# Mutating a nanobody against 4a-hydroxytetrahydrobiopterin dehydratase

Our target is a bacterial 4a-hydroxytetrahydrobiopterin dehydratase: MVLEAAELEKQLGDLPAWQCQSGRLVRTLTFRNFADALDFVNRVGKLAEEANHHPDILLHNWNQVTLTLWTHDAGGLTLLDVNLAHKIDAVAS

Here is our starting nanobody, numbered sequentially along the chain: EVQLVESGGGLVQPGGSLTLSCAASGSISGIDLMAWYRQAPGKKRELVAGITSGGSIYYADSVKGRFTISRDNAKNSVYLQMNSLRAEDTAVYYCAVLLEEPRPGLHWGQGTLVTVSS

In silico complex, binder last:
Amino acid sequence: MVLEAAELEKQLGDLPAWQCQSGRLVRTLTFRNFADALDFVNRVGKLAEEANHHPDILLHNWNQVTLTLWTHDAGGLTLLDVNLAHKIDAVAS
Amino acid sequence: EVQLVESGGGLVQPGGSLTLSCAASGSISGIDLMAWYRQAPGKKRELVAGITSGGSIYYADSVKGRFTISRDNAKNSVYLQMNSLRAEDTAVYYCAVLLEEPRPGLHWGQGTLVTVSS
């Protein structure tokens, strides 16, 4: 179920590290080096498999990871995206 | 409606230990992430530790090796064992849970103060 704009705004209030861009939740993280970035990708991957909900993951610029969340079958953002974003924040410290 | 009750805070000397507890009660279904955050005076609230319903566990670098998170799903409770406490661990500690129903999203407790001082 795609989130209505008011509900999405409320949920984003608890996700300050994420931006809503064209119906997607996007976060870019910068790491000290490539190895730390890759380790983060693997931690996100474990969460994605556990949730059976998978972000687009882009490791780029040797030490940056951009994550994009949306629910393809719904055509927009759902609670699956919000919930996974919270879990990703938990492993992003 | 959901209620989060934190306990276990207090004053402790450096090198000491405390166990924080948080119980979620009320009309709740589907707790996923259970987590502890903290906020020291003049600082932003930060994640300390988290544990998902699938069993994935995370710790902030500043607490790794000293703190242990656990959960008891039968009691809808999350715990934080804090060992080898340092002055920089002084903060208000908040329980947070990620709910599916009745109000989806992240829900916060009122906090419990931990003071580490000699």
């Amino acid at each position: 179920m795609v989130l209505e704009a008011a509900e999405l705004e409320k949920q984003l209030g608890d996700l300050p590290a994420w931006q809503c861009q064209s119906g997607r939740l996007v976060r870019t993280l910068t790491f000290r080096n490539f190895a730390d970035a890759l380790d983060f990708v693997n931690r996100v991957g474990k969460l994605a498999e556990e949730a059976n909900h998978h972000p687009d993951i882009l490791l780029h610029n040797w030490n940056q990871v951009t994550l994009t969340l949306w629910t393809h079958d719904a055509g927009g953002l759902t609670l699956l995206d919000v919930n996974l974003a919270h879990k990703i924040d938990a492993v992003a410290s | 409606e959901v209620q989060l009750v934190e306990s276990g805070g207090g004053l402790v000397q450096p090198g000491g230990s405390l166990t924080l507890s948080c119980a979620a009660s009320g009309s709740i279904s589907g707790i996923d992430l259970m987590a502890w955050y903290r906020q020291a005076p003049g600082k932003k609230r930060e994640l300390v530790a988290g544990i998902t319903s699938g069993g994935s566990i995370y710790y902030a670098d500043s607490v790794k090796g000293r703190f242990t998170i656990s959960r008891d799903n039968a009691k809808n409770s999350v715990y934080l064992q804090m060992n080898s406490l340092r002055a920089e661990d002084t903060a208000v500690y908040y329980c947070a849970v990620l709910l599916e129903e009745p109000r989806p999203g992240l829900h916060w407790g009122q906090g419990t103060l931990v003071t580490v001082s000699s």

Every structure and binding effect we discuss is inferred by computation, not measured.

## 1. Isoleucine in place of Leu99

We begin in the binder's CDR3, with isoleucine in place of Leu99, which has no lasting contact with the target. Predicted affinity increases, and this variant becomes the running best. Ile99 makes no lasting contact either, so the contacts do not explain the gain.

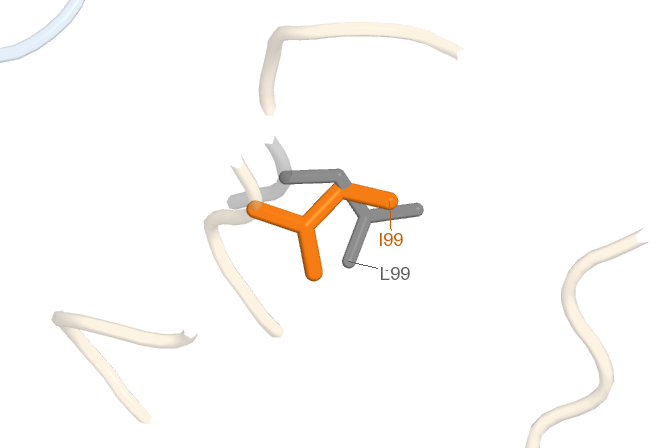
Isoleucine (orange) in place of Leu99 (gray), with target residues, blue in these close-ups, too distant to appear. In every panel, a dashed line is a polar contact in that particular model; the discussion ignores those that don't recur across predictions.

## 2. Aspartate in place of Gly54

Now to CDR2, with aspartate in place of Gly54, which only grazes the target's Glu50. This variant scores far below the running best, so glycine stays. No reliable binding pose emerges, plausibly because the new carboxylate and Glu50 repel each other.

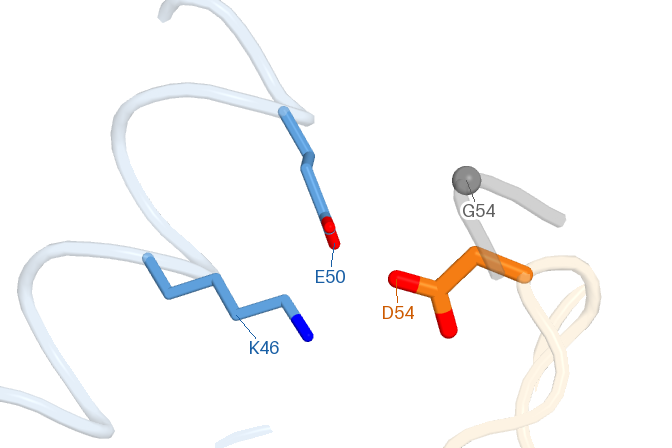
Aspartate in place of Gly54, with the target's Lys46 and Glu50.

## 3. Tryptophan in place of Leu33, asparagine in place of Ser56

Here we have tryptophan in place of Leu33, a CDR1 residue resting on the target's Ala90, and asparagine in place of Ser56, a CDR2 residue hydrogen-bonded to the target's Glu50.

The variant is expected to be a much weaker binder, and we keep neither mutation. It cannot be placed on the target with confidence. Tryptophan may crowd the interface, or asparagine may suit Glu50 less well, but we cannot separate the two.

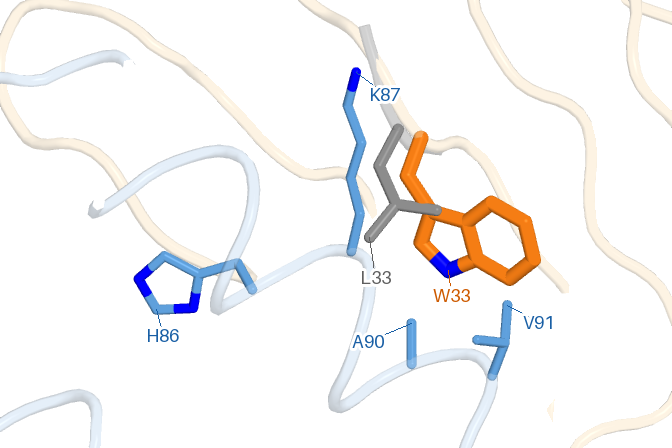
Tryptophan in place of Leu33, with the target's His86, Lys87, Ala90 and Val91.

## 4. Alanine in place of Gly54, isoleucine in place of Tyr58

Both of these mutations are in CDR2. Alanine goes in place of Gly54, at the edge of the target's Glu50, and isoleucine in place of Tyr58, which lies against the target's Arg43, Leu47 and Val91.

The pair scores above the running best, and both go forward. Ala54 sits against Glu50, while Ile58 meets the target's Ala90 and Val91, a nonpolar patch that should suit an aliphatic side chain. The binder's framework Lys64 also comes near the similarly charged Arg43. This variant alone cannot tell us which mutation helps.

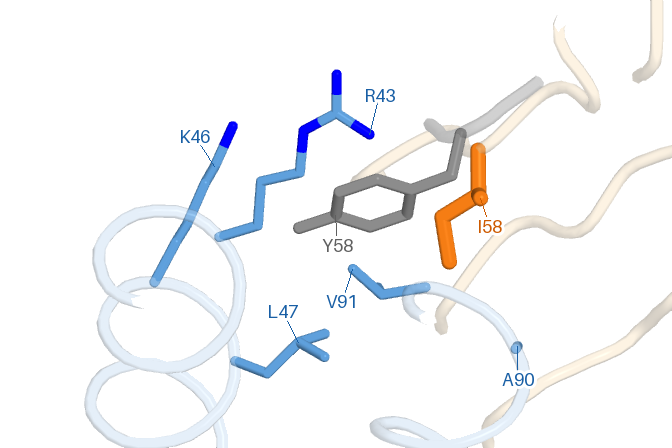
Isoleucine in place of Tyr58, with the target's Arg43, Leu47, Ala90 and Val91.

## 5. Alanine in place of Thr52

What about alanine in place of Thr52, a CDR2 residue that hydrogen-bonds to the target's Glu50? Predicted affinity decreases sharply, and we keep threonine. There is no dependable pose to inspect, but alanine has no hydroxyl to offer the carboxylate, which is a likely cause.

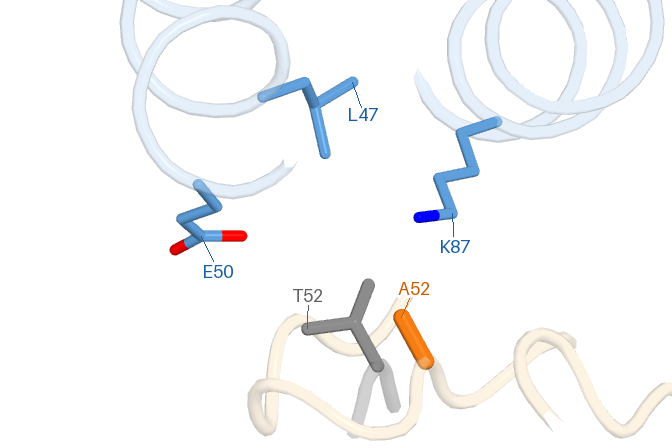
Alanine in place of Thr52, with the target's Leu47, Glu50 and Lys87.

## 6. Tyrosine in place of Ala54, alanine in place of Pro104

Next comes tyrosine in place of Ala54, which touches the target's Glu50, together with alanine in place of Pro104. That CDR3 proline leans on the target's Leu79, and its backbone hydrogen-bonds to the target's Gln11.

The variant scores about level with the running best, which stays as it is. Tyr54 still touches Glu50, and Ala104 preserves the proline's contacts, as a backbone bond need not depend on the side chain. Both mutations may be tolerated, or their effects may cancel.

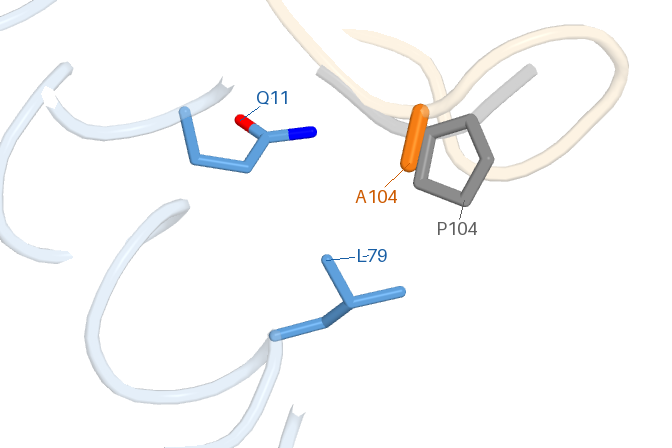
Alanine in place of Pro104, with the target's Gln11 and Leu79.

## 7. Arginine in place of Leu33, glycine in place of Arg103

This variant has arginine in place of Leu33, which now lies against the target's Lys87. It also has glycine in place of CDR3's Arg103, whose positive charge sits near the target's Lys10.

We get a score far below the running best, with no trustworthy pose, and both mutations are dropped. Arg33 might repel Lys87, or glycine might make CDR3 too flexible. Either could outweigh any relief near Lys10.

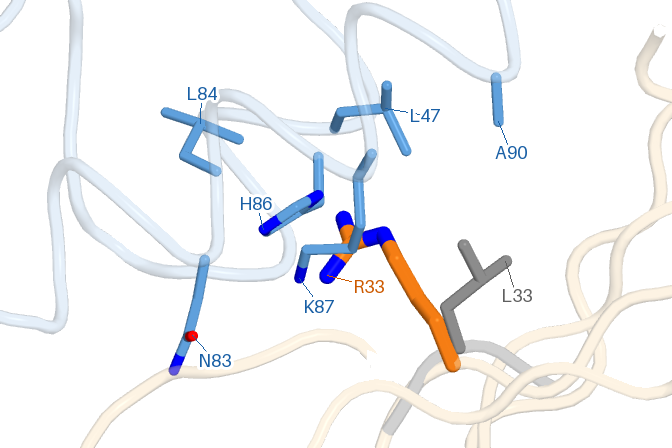
Arginine in place of Leu33, laid onto the earlier design's pose, with target residues including Leu47, His86, Lys87 and Ala90.

## 8. Aspartate in place of Ala54

Back in CDR2, we have aspartate in place of Ala54, whose methyl group sits by the target's Glu50. The result is expected to be a far weaker binder, so it is set aside. As in variant 2, the pose is uncertain, and repulsion between neighboring acids is the natural inference.

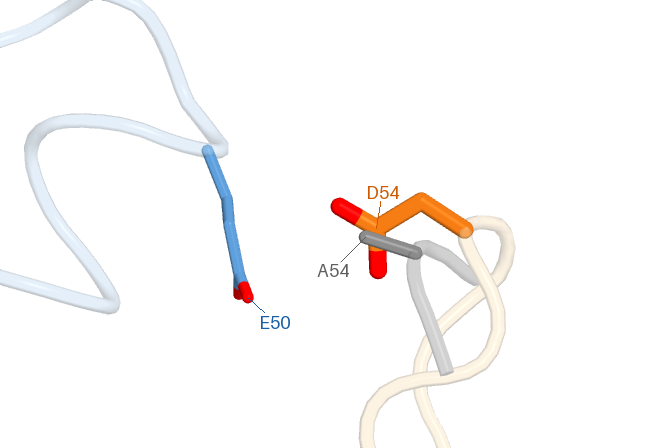
Aspartate in place of Ala54, with the target's Glu50.

## 9. Asparagine in place of Ala54

Now take asparagine, aspartate's neutral counterpart, in place of Ala54, again beside the target's Glu50. Predicted affinity decreases steeply, leaving the running best unchanged.

Asn54 still touches Glu50, and the binder's Lys64 is no longer near the target's Arg43, so the contacts offer no clear explanation. Charge cannot be the whole story at this position, and given the tyrosine in variant 6, size alone seems unlikely too.

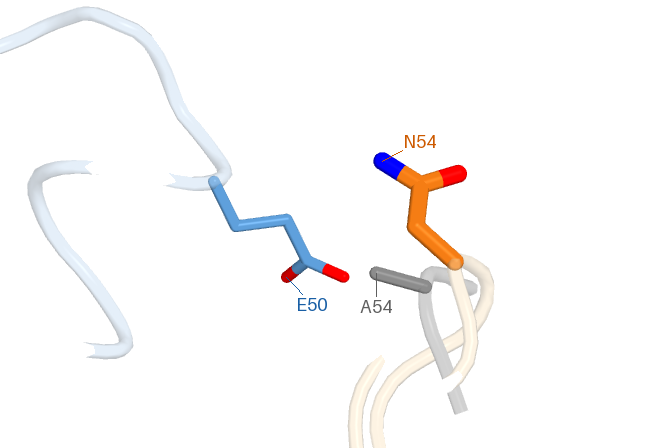
Asparagine in place of Ala54, with the target's Glu50.

## 10. Glutamate in place of Ser56

Consider glutamate in place of Ser56, whose hydroxyl bonds to the target's Glu50. The variant scores far below the running best, and serine stays. Glu56 reaches the target's Lys46, but it also brings negative charge close to Glu50. Trading a hydrogen bond for repulsion probably accounts for the loss.

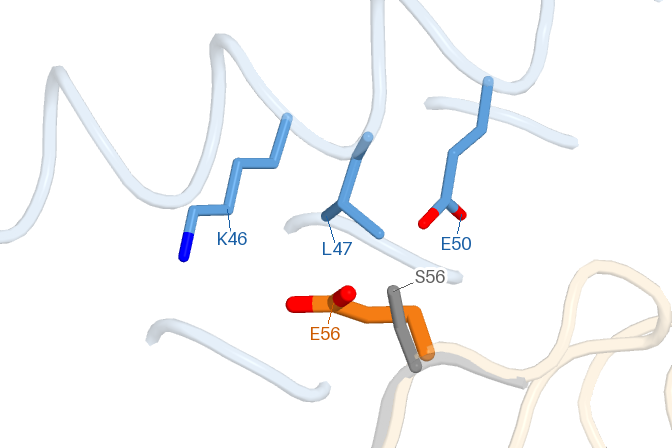
Glutamate in place of Ser56, with the target's Lys46, Leu47 and Glu50.

## 11. Glycine in place of Ala54

With glycine in place of Ala54, the methyl group against the target's Glu50 is removed. Predicted affinity increases, and we have a new running best.

Gly54 only brushes Glu50, but the binder's Ser56 gains a backbone hydrogen bond to it. Glycine's flexibility may let the loop settle into that bond, even though the binder's Asp32 now sits near the same acid. Notice that this design differs from variant 1 only by Ile58, so the gain in variant 4 appears to belong to isoleucine.

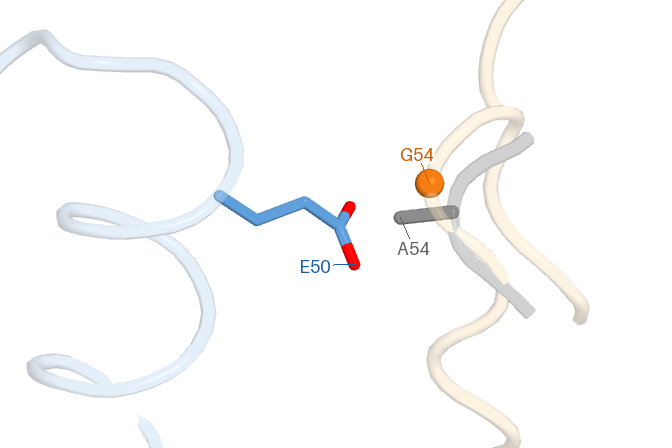
Glycine in place of Ala54, with the target's Glu50.

## 12. Valine in place of Thr52

Valine in place of Thr52 keeps the shape but swaps a hydroxyl for a methyl. Here the threonine bonds to the target's Glu50 and rests against its Lys87.

This variant is expected to be a weaker binder and is not kept. Val52 touches the target's Leu47 and Lys87, and the binder's Asp32 is no longer near Glu50. Apparently none of that repays the lost hydrogen bond.

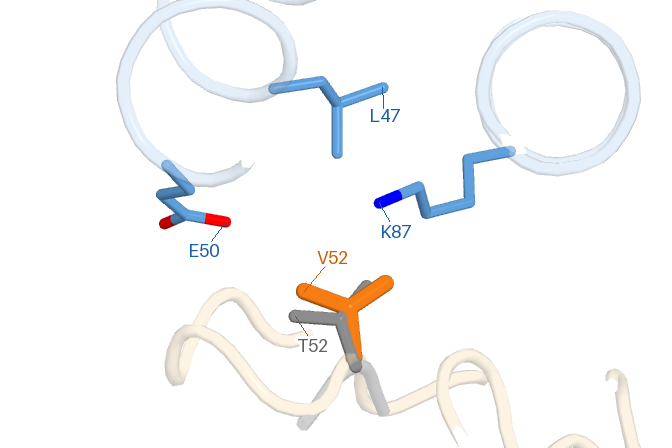
Valine in place of Thr52, with the target's Leu47, Glu50 and Lys87.

## 13. Tyrosine in place of Thr52

Tyrosine in place of Thr52 brings a hydroxyl on a large ring to the same site, by the target's Glu50 and Lys87. We see a large decrease in predicted affinity, so threonine remains.

Tyr52 lies against the target's Leu47 and Lys87 and bonds to the backbone of Lys87, a residue the binder's Leu98 now touches too. However, Glu50 loses its bond to position 52 and its backbone bond with Ser56. The ring probably disturbs how CDR2 holds that glutamate.

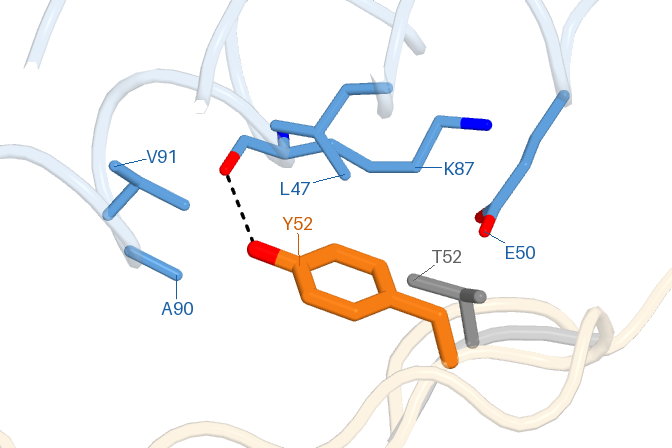
Tyrosine in place of Thr52, with the target's Leu47, Glu50, Lys87, Ala90 and Val91.

## 14. Lysine in place of Leu98

Over in CDR3, we have lysine in place of Leu98, which nestles against the target's Asn83 and His86. This scores far below the running best and is discarded. No convincing pose is found. Lysine likely spoils a nonpolar contact while placing positive charge near the target's Lys87.

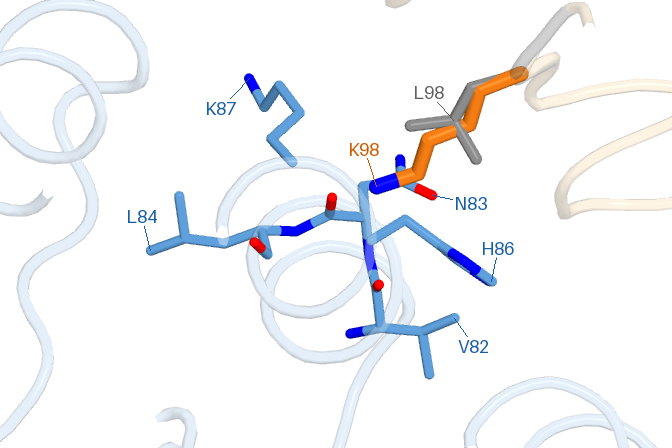
Lysine in place of Leu98, laid onto the earlier design's pose, with the target's Asn83, His86 and Lys87.

## 15. Valine in place of Gly54, asparagine in place of Ser56

Here valine goes in place of Gly54, which skims the target's Glu50, and asparagine in place of Ser56, which bonds to it through side chain and backbone.

A much weaker binder is expected, and neither mutation goes forward. Both new residues touch Glu50, and Asn56 hydrogen-bonds to it, but the backbone bond is gone and the binder's Ile58 loses the target's Ala90. The loop may sit less snugly, though we cannot assign that to either mutation.

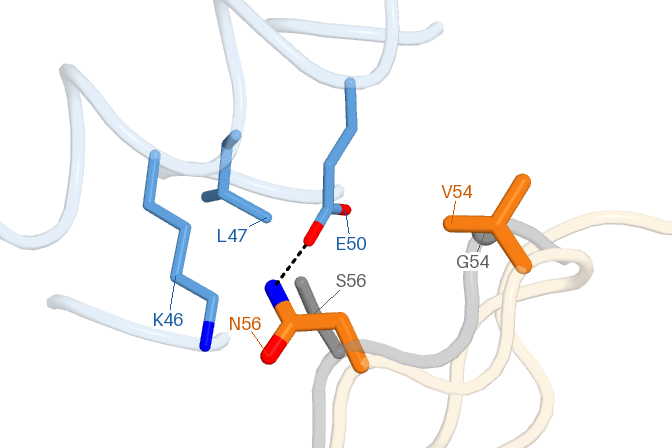
Valine in place of Gly54 and asparagine in place of Ser56, with the target's Lys46, Leu47 and Glu50.

## 16. Tyrosine in place of Gly105

Now consider tyrosine in place of Gly105, a CDR3 residue in faint contact with the target's Gln11. Predicted affinity decreases greatly, and glycine stays. Tyr105 finds no stable partner, the binder shifts, and its Leu98 loses the target's Asn83. Perhaps the loop needs glycine's small size or flexibility here.

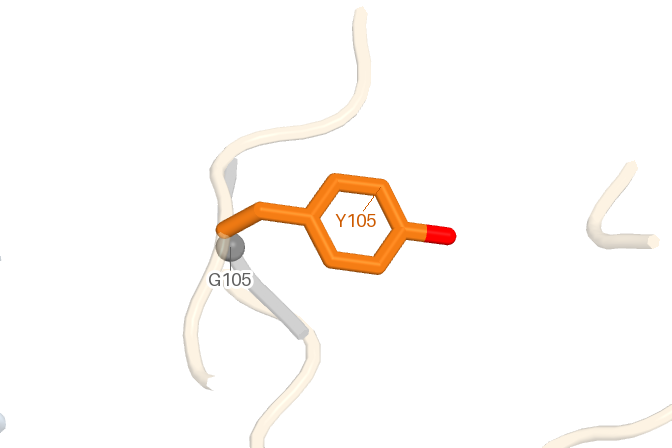
Tyrosine in place of Gly105, with the old binder laid onto the new pose and no target residue near enough to draw.

## What this target wants

Our overall best is variant 11: EVQLVESGGGLVQPGGSLTLSCAASGSISGIDLMAWYRQAPGKKRELVAGITSGGSIIYADSVKGRFTISRDNAKNSVYLQMNSLRAEDTAVYYCAVLIEEPRPGLHWGQGTLVTVSS

It carries isoleucine in place of both Tyr58 and Leu99. It scores far above the starting design, and its interface is predicted with moderate confidence.

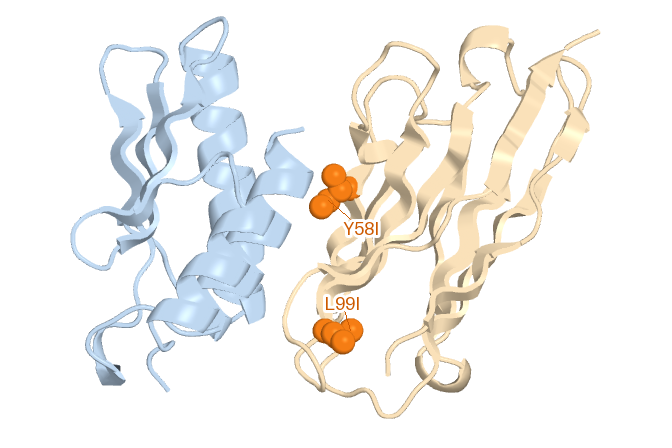
The whole final complex, with the target pale blue, the binder pale orange and the changed side chains, Ile58 and Ile99, as orange spheres.

The predictions favor a CDR2 fitted around the target's Glu50, with small hydroxyl side chains at binder positions 52 and 56 and glycine at 54. They also favor isoleucine at 58, against the target's Ala90 and Val91, and at 99, for reasons the contacts do not reveal.

Elsewhere in the modelled interface, the binder's Asp32 forms a salt bridge with the target's Lys87. The binder's nonpolar Leu47, Leu98, Pro104 and Leu106 cover a target helix at Leu79, Asn83, His86 and Ala90. Of these binder residues, only Leu98 is tested alone, and there leucine is strongly preferred to lysine.

As for what to avoid, the predictions argue against acids at binder positions 54 and 56, asparagine at 54, tyrosine at 105, and any residue at 52 that gives up the hydrogen bond to Glu50, even in exchange for more packing.